The target is RGS-2, a regulator of G-protein signaling from Caenorhabditis elegans.

Target sequence: MRLLTCDCTFMGQKHSGSVSVEKKNQENDGPPTYEIVFGWSQSFENLMKHRAGQKYFAEFLKGEYSDENILFWQACEELKREKNAEKIEEKARIIYEDFISILSPKEVSLDSRVREIVNTNMGRPSASTFDEAQNQIYTLMQRDSYPRFLASNIYKTVMGTFGIKEEAV

The starting design, a 68-residue minibinder with three helices: MSEEERENAELEAIMRRLVRILKEIAERSDDKELFEEIFEVLIRNLRKSQFWDLYYELKRFYEEYKGR

Predicted starting complex, target first:
Amino acid sequence: MRLLTCDCTFMGQKHSGSVSVEKKNQENDGPPTYEIVFGWSQSFENLMKHRAGQKYFAEFLKGEYSDENILFWQACEELKREKNAEKIEEKARIIYEDFISILSPKEVSLDSRVREIVNTNMGRPSASTFDEAQNQIYTLMQRDSYPRFLASNIYKTVMGTFGIKEEAV
Amino acid sequence: MSEEERENAELEAIMRRLVRILKEIAERSDDKELFEEIFEVLIRNLRKSQFWDLYYELKRFYEEYKGR
């Protein structure tokens, strides 16, 4: 048996549900600053809307053997940005095979009700095919993984690197 | 006990036996990369099933196994 290889090609995209202002877009895609890194501790939304935040959180989840959750979430974000109907259907089928199928080693844990919603939506895939599942996994990460991330050596190291300003003499 | 509780206990017992057998085979195998793949999948499934005692037991074993 071979594990499915998941890479970070789905990372780095802005969160579409946020308040839309120019400052927030620059904040989400730029290098992390002290204010940004400290902000990750203030809310899960702050962590997940920033590309670097997702990167370090994914590293933490990989150490807990639960990184399928953020990989699924990121793939769903990418699907939402897709405009081409044929590519939407293709990406939706890939997402389903990689994260929903009970045969996948990276299957995410979904309630049976949410799984049924996904299965029904696959009859006519759209950019919103996985919205209910994505919300359930987002909430799971927020309630379960996020507090442990904030207490982790990964976050403490990132705070020590970016959260303390260094000034040139 | 409920039928769900009985089924869950049976599944955990099966998983405990599987973990023991796989550890034993891994100790005799030269194919470290294969068993790293197997253990990572197994740890992920123990977590999903909320078999926490086994999850932490296998995680501790795997950390030592990786360092060999």
């Amino acid at each position: 048996m071979r594990l499915l290889t998941c890479d970070c090609t789905f990372m780095g995209q802005k969160h579409s549900g946020s308040v839309s202002v120019e400052k927030k877009n620059q904040e989400n895609d730029g290098p992390p600053t002290y204010e940004i890194v400290f902000g990750w501790s203030q809310s899960f939304e702050n962590l997940m809307k920033h590309r670097a935040g997702q990167k370090y959180f994914a590293e933490f989840l990989k150490g807990e053997y639960s990184d399928e959750n953020i990989l699924f979430w990121q793939a769903c974000e990418e699907l939402k940005r897709e405009k081409n109907a044929e590519k939407i259907e293709e990406k939706a089928r890939i997402i389903y095979e990689d994260f929903i199928s009970i045969l996948s080693p990276k299957e995410v844990s979904l309630d049976s009700r949410v799984r049924e919603i996904v299965n029904t939506n696959m009859g006519r895939p759209s950019a919103s095919t996985f919205d209910e599942a994505q919300n359930q996994i987002y909430t799971l990460m927020q309630r379960d993984s996020y507090p442990r991330f904030l207490a982790s050596n990964i976050y403490k190291t990132v705070m020590g690197t970016f959260g303390i300003k260094e000034e040139a003499v | 006990m409920s039928e769900e509780e009985r089924e869950n206990a049976e599944l955990e017992a099966i998983m405990r036996r599987l973990v023991r057998i796989l550890k034993e085979i891994a100790e005799r195998s030269d194919d470290k990369e294969l068993f790293e793949e197997i253990f990572e999948v197994l740890i992920r499934n123990l977590r999903k099933s909320q078999f926490w005692d086994l999850y932490y037991e296998l995680k501790r074993f795997y950390e030592e196994y990786k360092g060999r």

The target's site combines a loop tyrosine, Tyr65, acidic helix residues (Glu64, Asp67, Glu68 and Asp144), and a loop stretch from Ile102 to Ser109. All structures and binding effects here are model predictions, so experiments might show something different. Each round makes substitutions in the incumbent, the best binder so far.

What happens with K23I, V41I and W52T, one in each helix? Binder Val41 grazes target Pro105, while Lys23 and Trp52 make no lasting contact with the target.

Prediction: The variant scores below the starting design and is dropped. It cannot be placed reliably on the target, so contacts do not reveal which substitution matters.

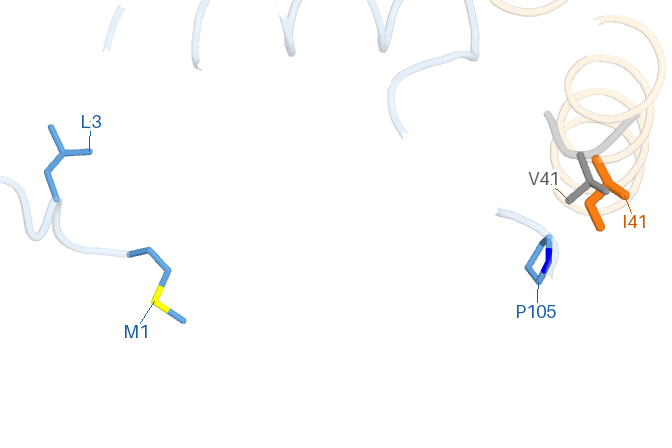
V41I with target Met1, Leu3 and Pro105, showing the old side chain in gray, the new one in orange and the target in blue. Throughout, dashed lines are the polar contacts of just the one model drawn; a bond that most other predictions lack is treated as absent in the text.

How do M1P, V19A, F39L and Y62L fare? Of these binder residues, only Tyr62 in helix 3 engages the target, resting against Tyr65.

Prediction: The set is expected to hurt greatly, and no clear binding mode emerges. Shrinking Val19 and Phe39 might loosen the binder's own packing, though neither change is tested alone.

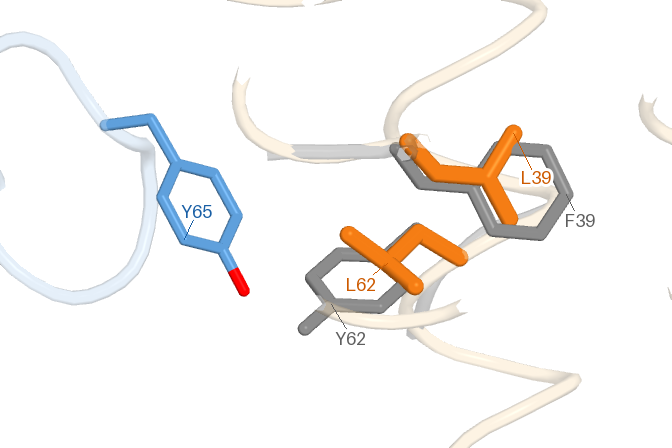
Y62L and F39L with target Tyr65, the old binder overlaid on the new pose.

What about F35M, I43V and E64S? Binder Ile43 in helix 2 lies against target Tyr65; the other two positions have no steady partner on the target.

Prediction: This design is far inferior by the score, and its placement is uncertain. Valine offers Tyr65 one carbon less, but that small change does not readily explain so large a drop.

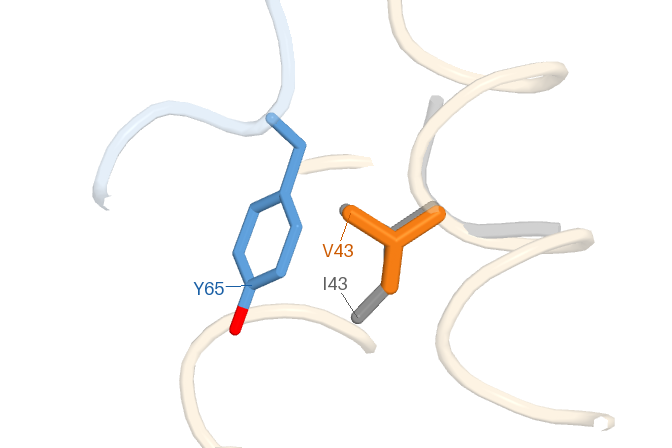
I43V with target Tyr65.

Where do V41L, I43W, R47N and Y62I lead? Binder Val41 brushes target Pro105, and Ile43 and Tyr62 meet target Tyr65. Binder Arg47 hydrogen-bonds to the Tyr65 backbone, touches target Ser66 and forms a salt bridge with Glu68.

Prediction: The variant underperforms badly in silico, leaving the starting design as the incumbent. No dependable complex is modelled. Plausibly, asparagine gives up a charge that suits the acidic site, or tryptophan crowds Tyr65.

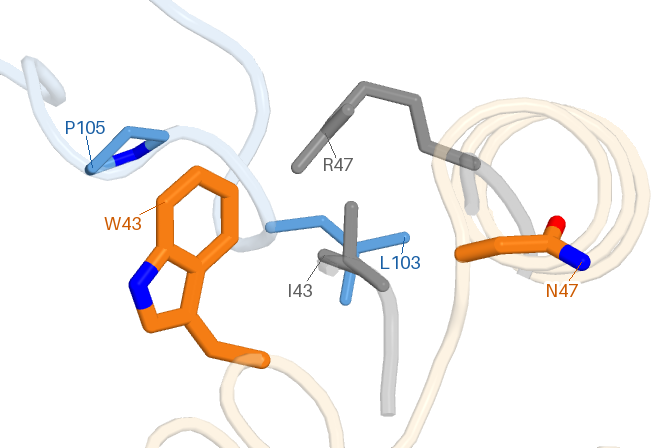
R47N and I43W with target Leu103 and Pro105, the old binder overlaid on the new pose.

What follows from R60E, Y62F, E64S and G67A, all in helix 3? Only binder Tyr62 has a steady contact, with target Tyr65.

Prediction: The score is about level, and the incumbent stays. Phe62 still meets Tyr65, suggesting that the binder's hydroxyl is dispensable. Binder Lys48 and Lys66 gain hydrogen bonds to the target's Pro105 backbone and Tyr65, respectively, while binder Lys59 leaves Tyr65.

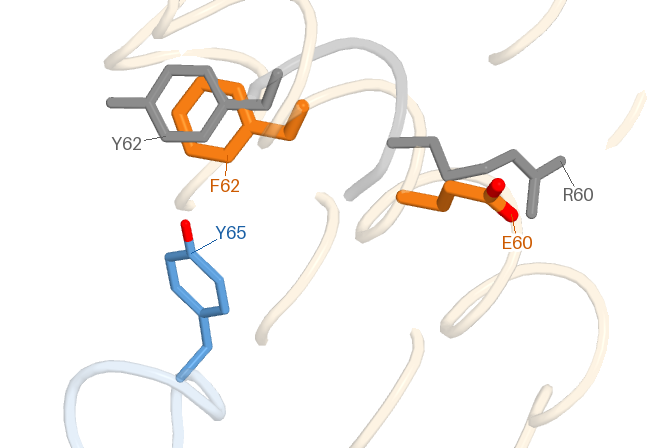
Y62F and R60E with target Tyr65.

Do F35M and E37Y in helix 2, with G67A in helix 3, change anything? None of the original residues touches the target consistently.

Prediction: This design scores above the incumbent and replaces it. Binder Tyr37 only skims target Pro105, so contacts explain little. Alanine favors helices more than glycine does, which may steady the binder's end.

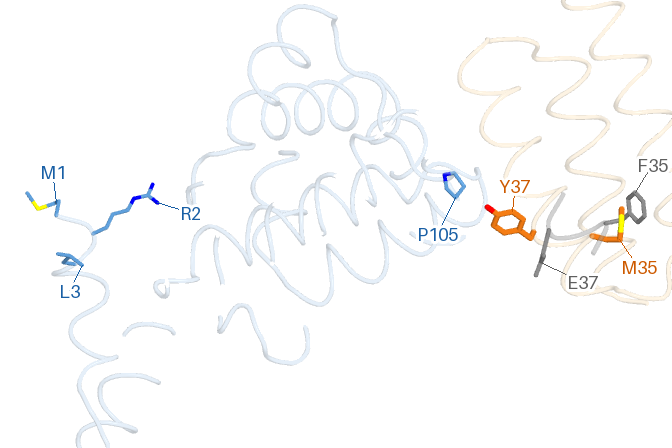
E37Y and F35M with target Met1, Arg2, Leu3 and Pro105.

How does the new incumbent take E36A, I43V, Y62L and E63D? Binder Glu36 has no stable target contact, Ile43 and Tyr62 lean on target Tyr65, and Glu63 just reaches target Gly63 and Tyr65.

Prediction: The round is roughly a tie, and nothing carries forward. Val43 and Leu62 both stay against Tyr65, so smaller nonpolar side chains seem able to serve here, and Asp63 hydrogen-bonds to it. Binder Arg47 and Lys48 gain salt bridges to target Asp144 and Glu68, respectively, while Arg47 loses its backbone hydrogen bond. New contacts need not bring a net gain.

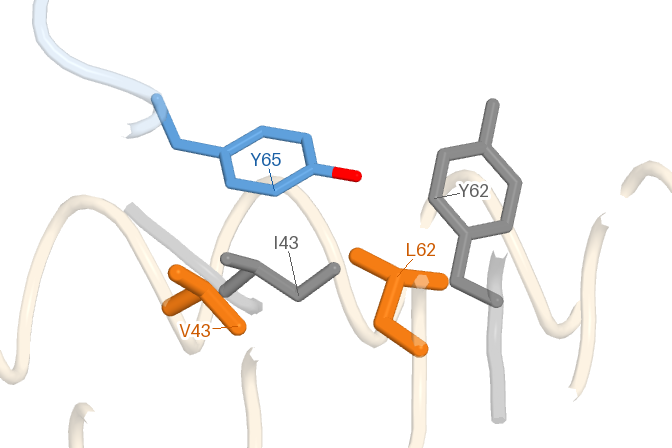
I43V and Y62L with target Tyr65.

What is the effect of E40F, R44Y, K48L and K66N? Binder Glu40 rests on target Tyr65, which Lys66 grazes. Binder Arg44 touches Tyr65, bonds to its backbone and pairs with target Asp67 and Glu68, while Lys48 bonds to the backbone of target Glu107.

Prediction: The variant scores far below the incumbent and finds no convincing pose. The likely cost is replacing positive, hydrogen-bonding side chains with neutral ones opposite an acidic surface.

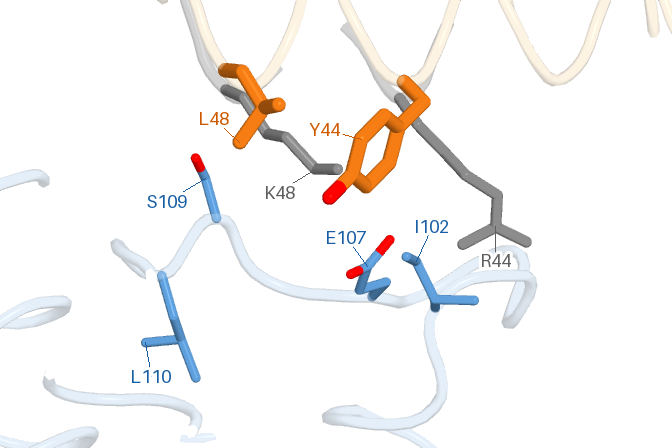
R44Y and K48L with target Ile102, Glu107, Ser109 and Leu110, the old binder overlaid on the new pose.

And Y37M, E40W, R47E and K48Y, all in helix 2? Binder Tyr37 skims target Pro105, Glu40 meets Tyr65, Arg47 engages Tyr65, Ser66 and Glu68, and Lys48 bonds to the Glu107 backbone.

Prediction: These substitutions are expected to hurt severely. The binder's position becomes uncertain, but a glutamate where Arg47 paired with target Glu68 would probably turn attraction into repulsion. The bulky aromatics may add to the loss.

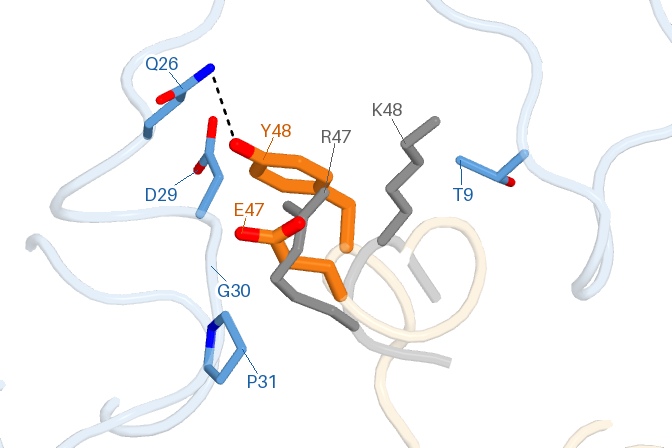
K48Y and R47E with target Thr9, Gln26, Asp29, Gly30 and Pro31, the old binder overlaid on the new pose.

What do I43F, R44Y, Y62N and K66H do? All four binder residues touch target Tyr65, Lys66 only faintly, and Arg44 also bridges to target Asp67 and Glu68.

Prediction: By the score, the design is far inferior, and it lacks a trustworthy pose. Losing the arginine's charge while reshaping the nonpolar surface around Tyr65 is a plausible cause.

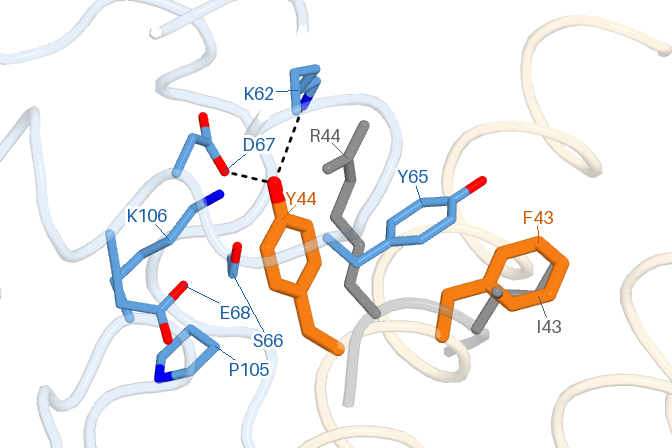
R44Y and I43F with target Lys62, Tyr65, Asp67, Glu68 and Lys106, the old binder overlaid on the new pose.

How about M1P, N8A, N45K and E63D? Binder Met1, Asn8 in helix 1 and Asn45 in helix 2 have no regular target contact, and Glu63 lightly touches target Gly63 and Tyr65.

Prediction: The variant outperforms the incumbent in silico, and all four substitutions are kept. Lys45 forms a salt bridge with target Glu107 and a hydrogen bond to the Ser104 backbone, while Asp63 bonds to Tyr65. Binder Val41 settles onto Pro105, Arg47 trades target Glu68 for Glu64 and Asp144, and both Arg44 and Arg47 release the Tyr65 backbone. The lysine's hold on the target loop may well contribute, though it is not isolated.

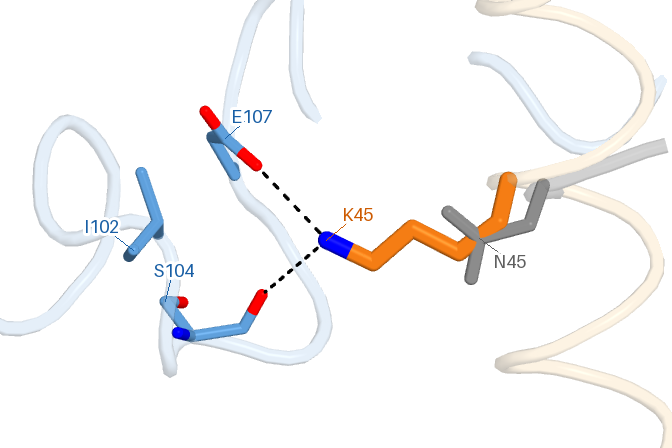
N45K with target Ile102, Ser104 and Glu107.

What comes of R20E, L34K, V41L and Y62H? Binder Val41 sits on target Pro105 and Tyr62 on Tyr65; Arg20 and Leu34 make no persistent target contact.

Prediction: This set scores far below the incumbent. Leu41 and His62 keep the same partners, but binder Arg47 loses its salt bridges to target Glu64 and Asp144 as the arginines return to the Tyr65 backbone. A larger residue at 41 or a more polar one at 62 may shift the fit unfavorably.

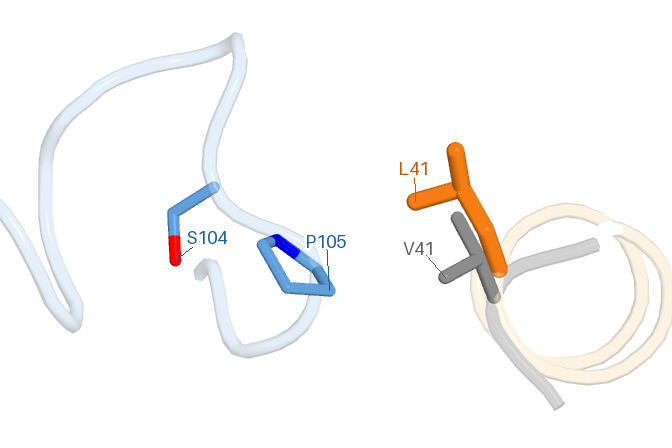
V41L with target Ser104 and Pro105.

How do I25L, L34K, L46I and Y62L compare? Among these binder positions, only Tyr62 reliably reaches the target, at Tyr65.

Prediction: The design is superior by the score and becomes the incumbent. Leu62 keeps the contact with Tyr65, although binder Lys66 loses a hydrogen bond to it. Contacts do not account for the gain, which might come from the binder's internal packing. Since L34K is tolerated here, it is unlikely to explain the previous round's drop alone.

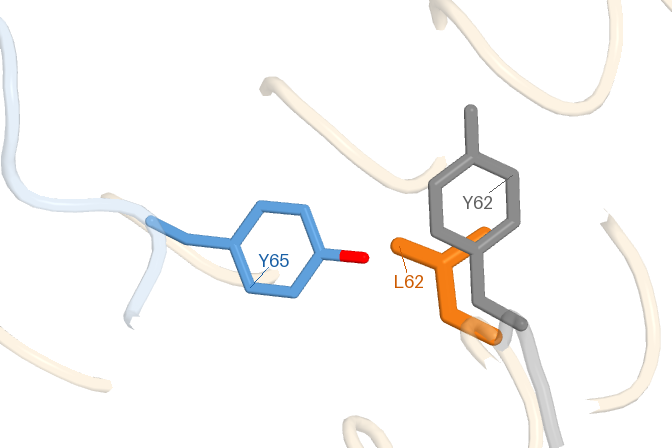
Y62L with target Tyr65.

What results from V41Y, F61Y and L62F? Binder Val41 rests on target Pro105 and Leu62 on Tyr65, while Phe61 has no steady target partner.

Prediction: The variant underperforms in silico and is set aside. Tyr41 and Phe62 retain those contacts, and binder Glu40 gains a salt bridge to target Lys106, but Lys48 leaves target Ser109. Tyrosine may be too bulky at 41, where every enlargement tried belongs to a losing set.

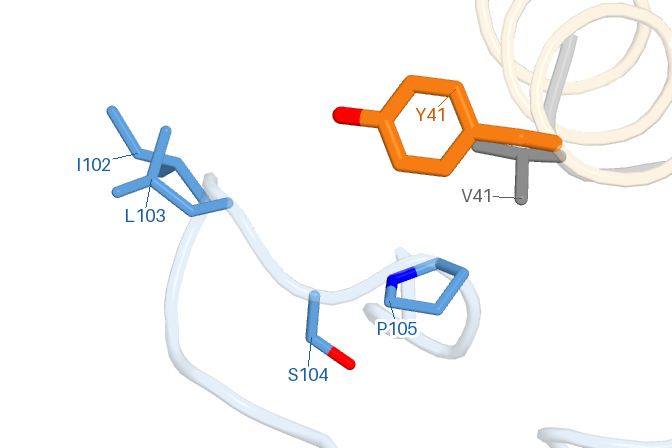
V41Y with target Ile102, Leu103, Ser104 and Pro105.

The best design overall carries M1P, N8A, I25L, L34K, F35M, E37Y, N45K, L46I, Y62L, E63D and G67A. It scores far above the start, and its interface is predicted with confidence.

Final sequence: PSEEEREAAELEAIMRRLVRILKELAERSDDKEKMEYIFEVLIRKIRKSQFWDLYYELKRFLDEYKAR

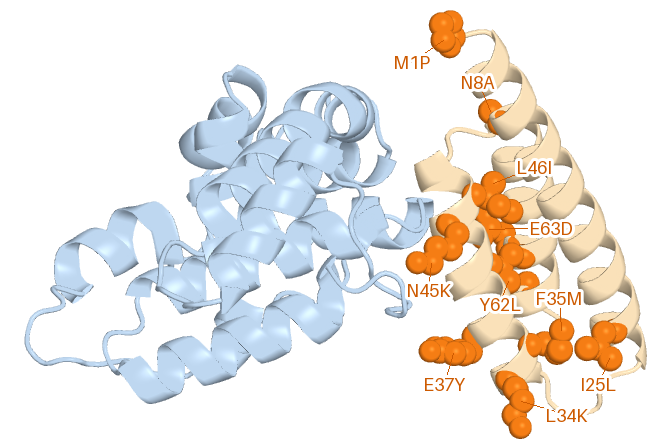
The final complex, with the target in pale blue, the binder in pale orange and side chains that differ from the start as orange spheres.

The predictions favor a positively charged face on binder helix 2. Arg44 pairs with target Asp67 and Glu68, Lys45 with Glu107, Arg47 with Glu64 and Asp144, and Lys48 with Glu68, and both lysines also hydrogen-bond to the target's loop backbone. Around target Tyr65, they favor packing from binder Glu40, Ile43, Arg44, Lys59 and a largely nonpolar residue at 62, where leucine, phenylalanine and tyrosine can each serve. Binder Asp63 hydrogen-bonds to Tyr65, Tyr55 bonds to the backbone of target Glu64, and a compact Val41 suits target Pro105.

The predictions disfavor sets that remove positive charge at binder positions 44, 47 or 48, enlarge 41, put aromatics at 40 or 43, or place asparagine or histidine at 62. Because substitutions always come in groups, these are patterns across designs rather than proven effects of single residues.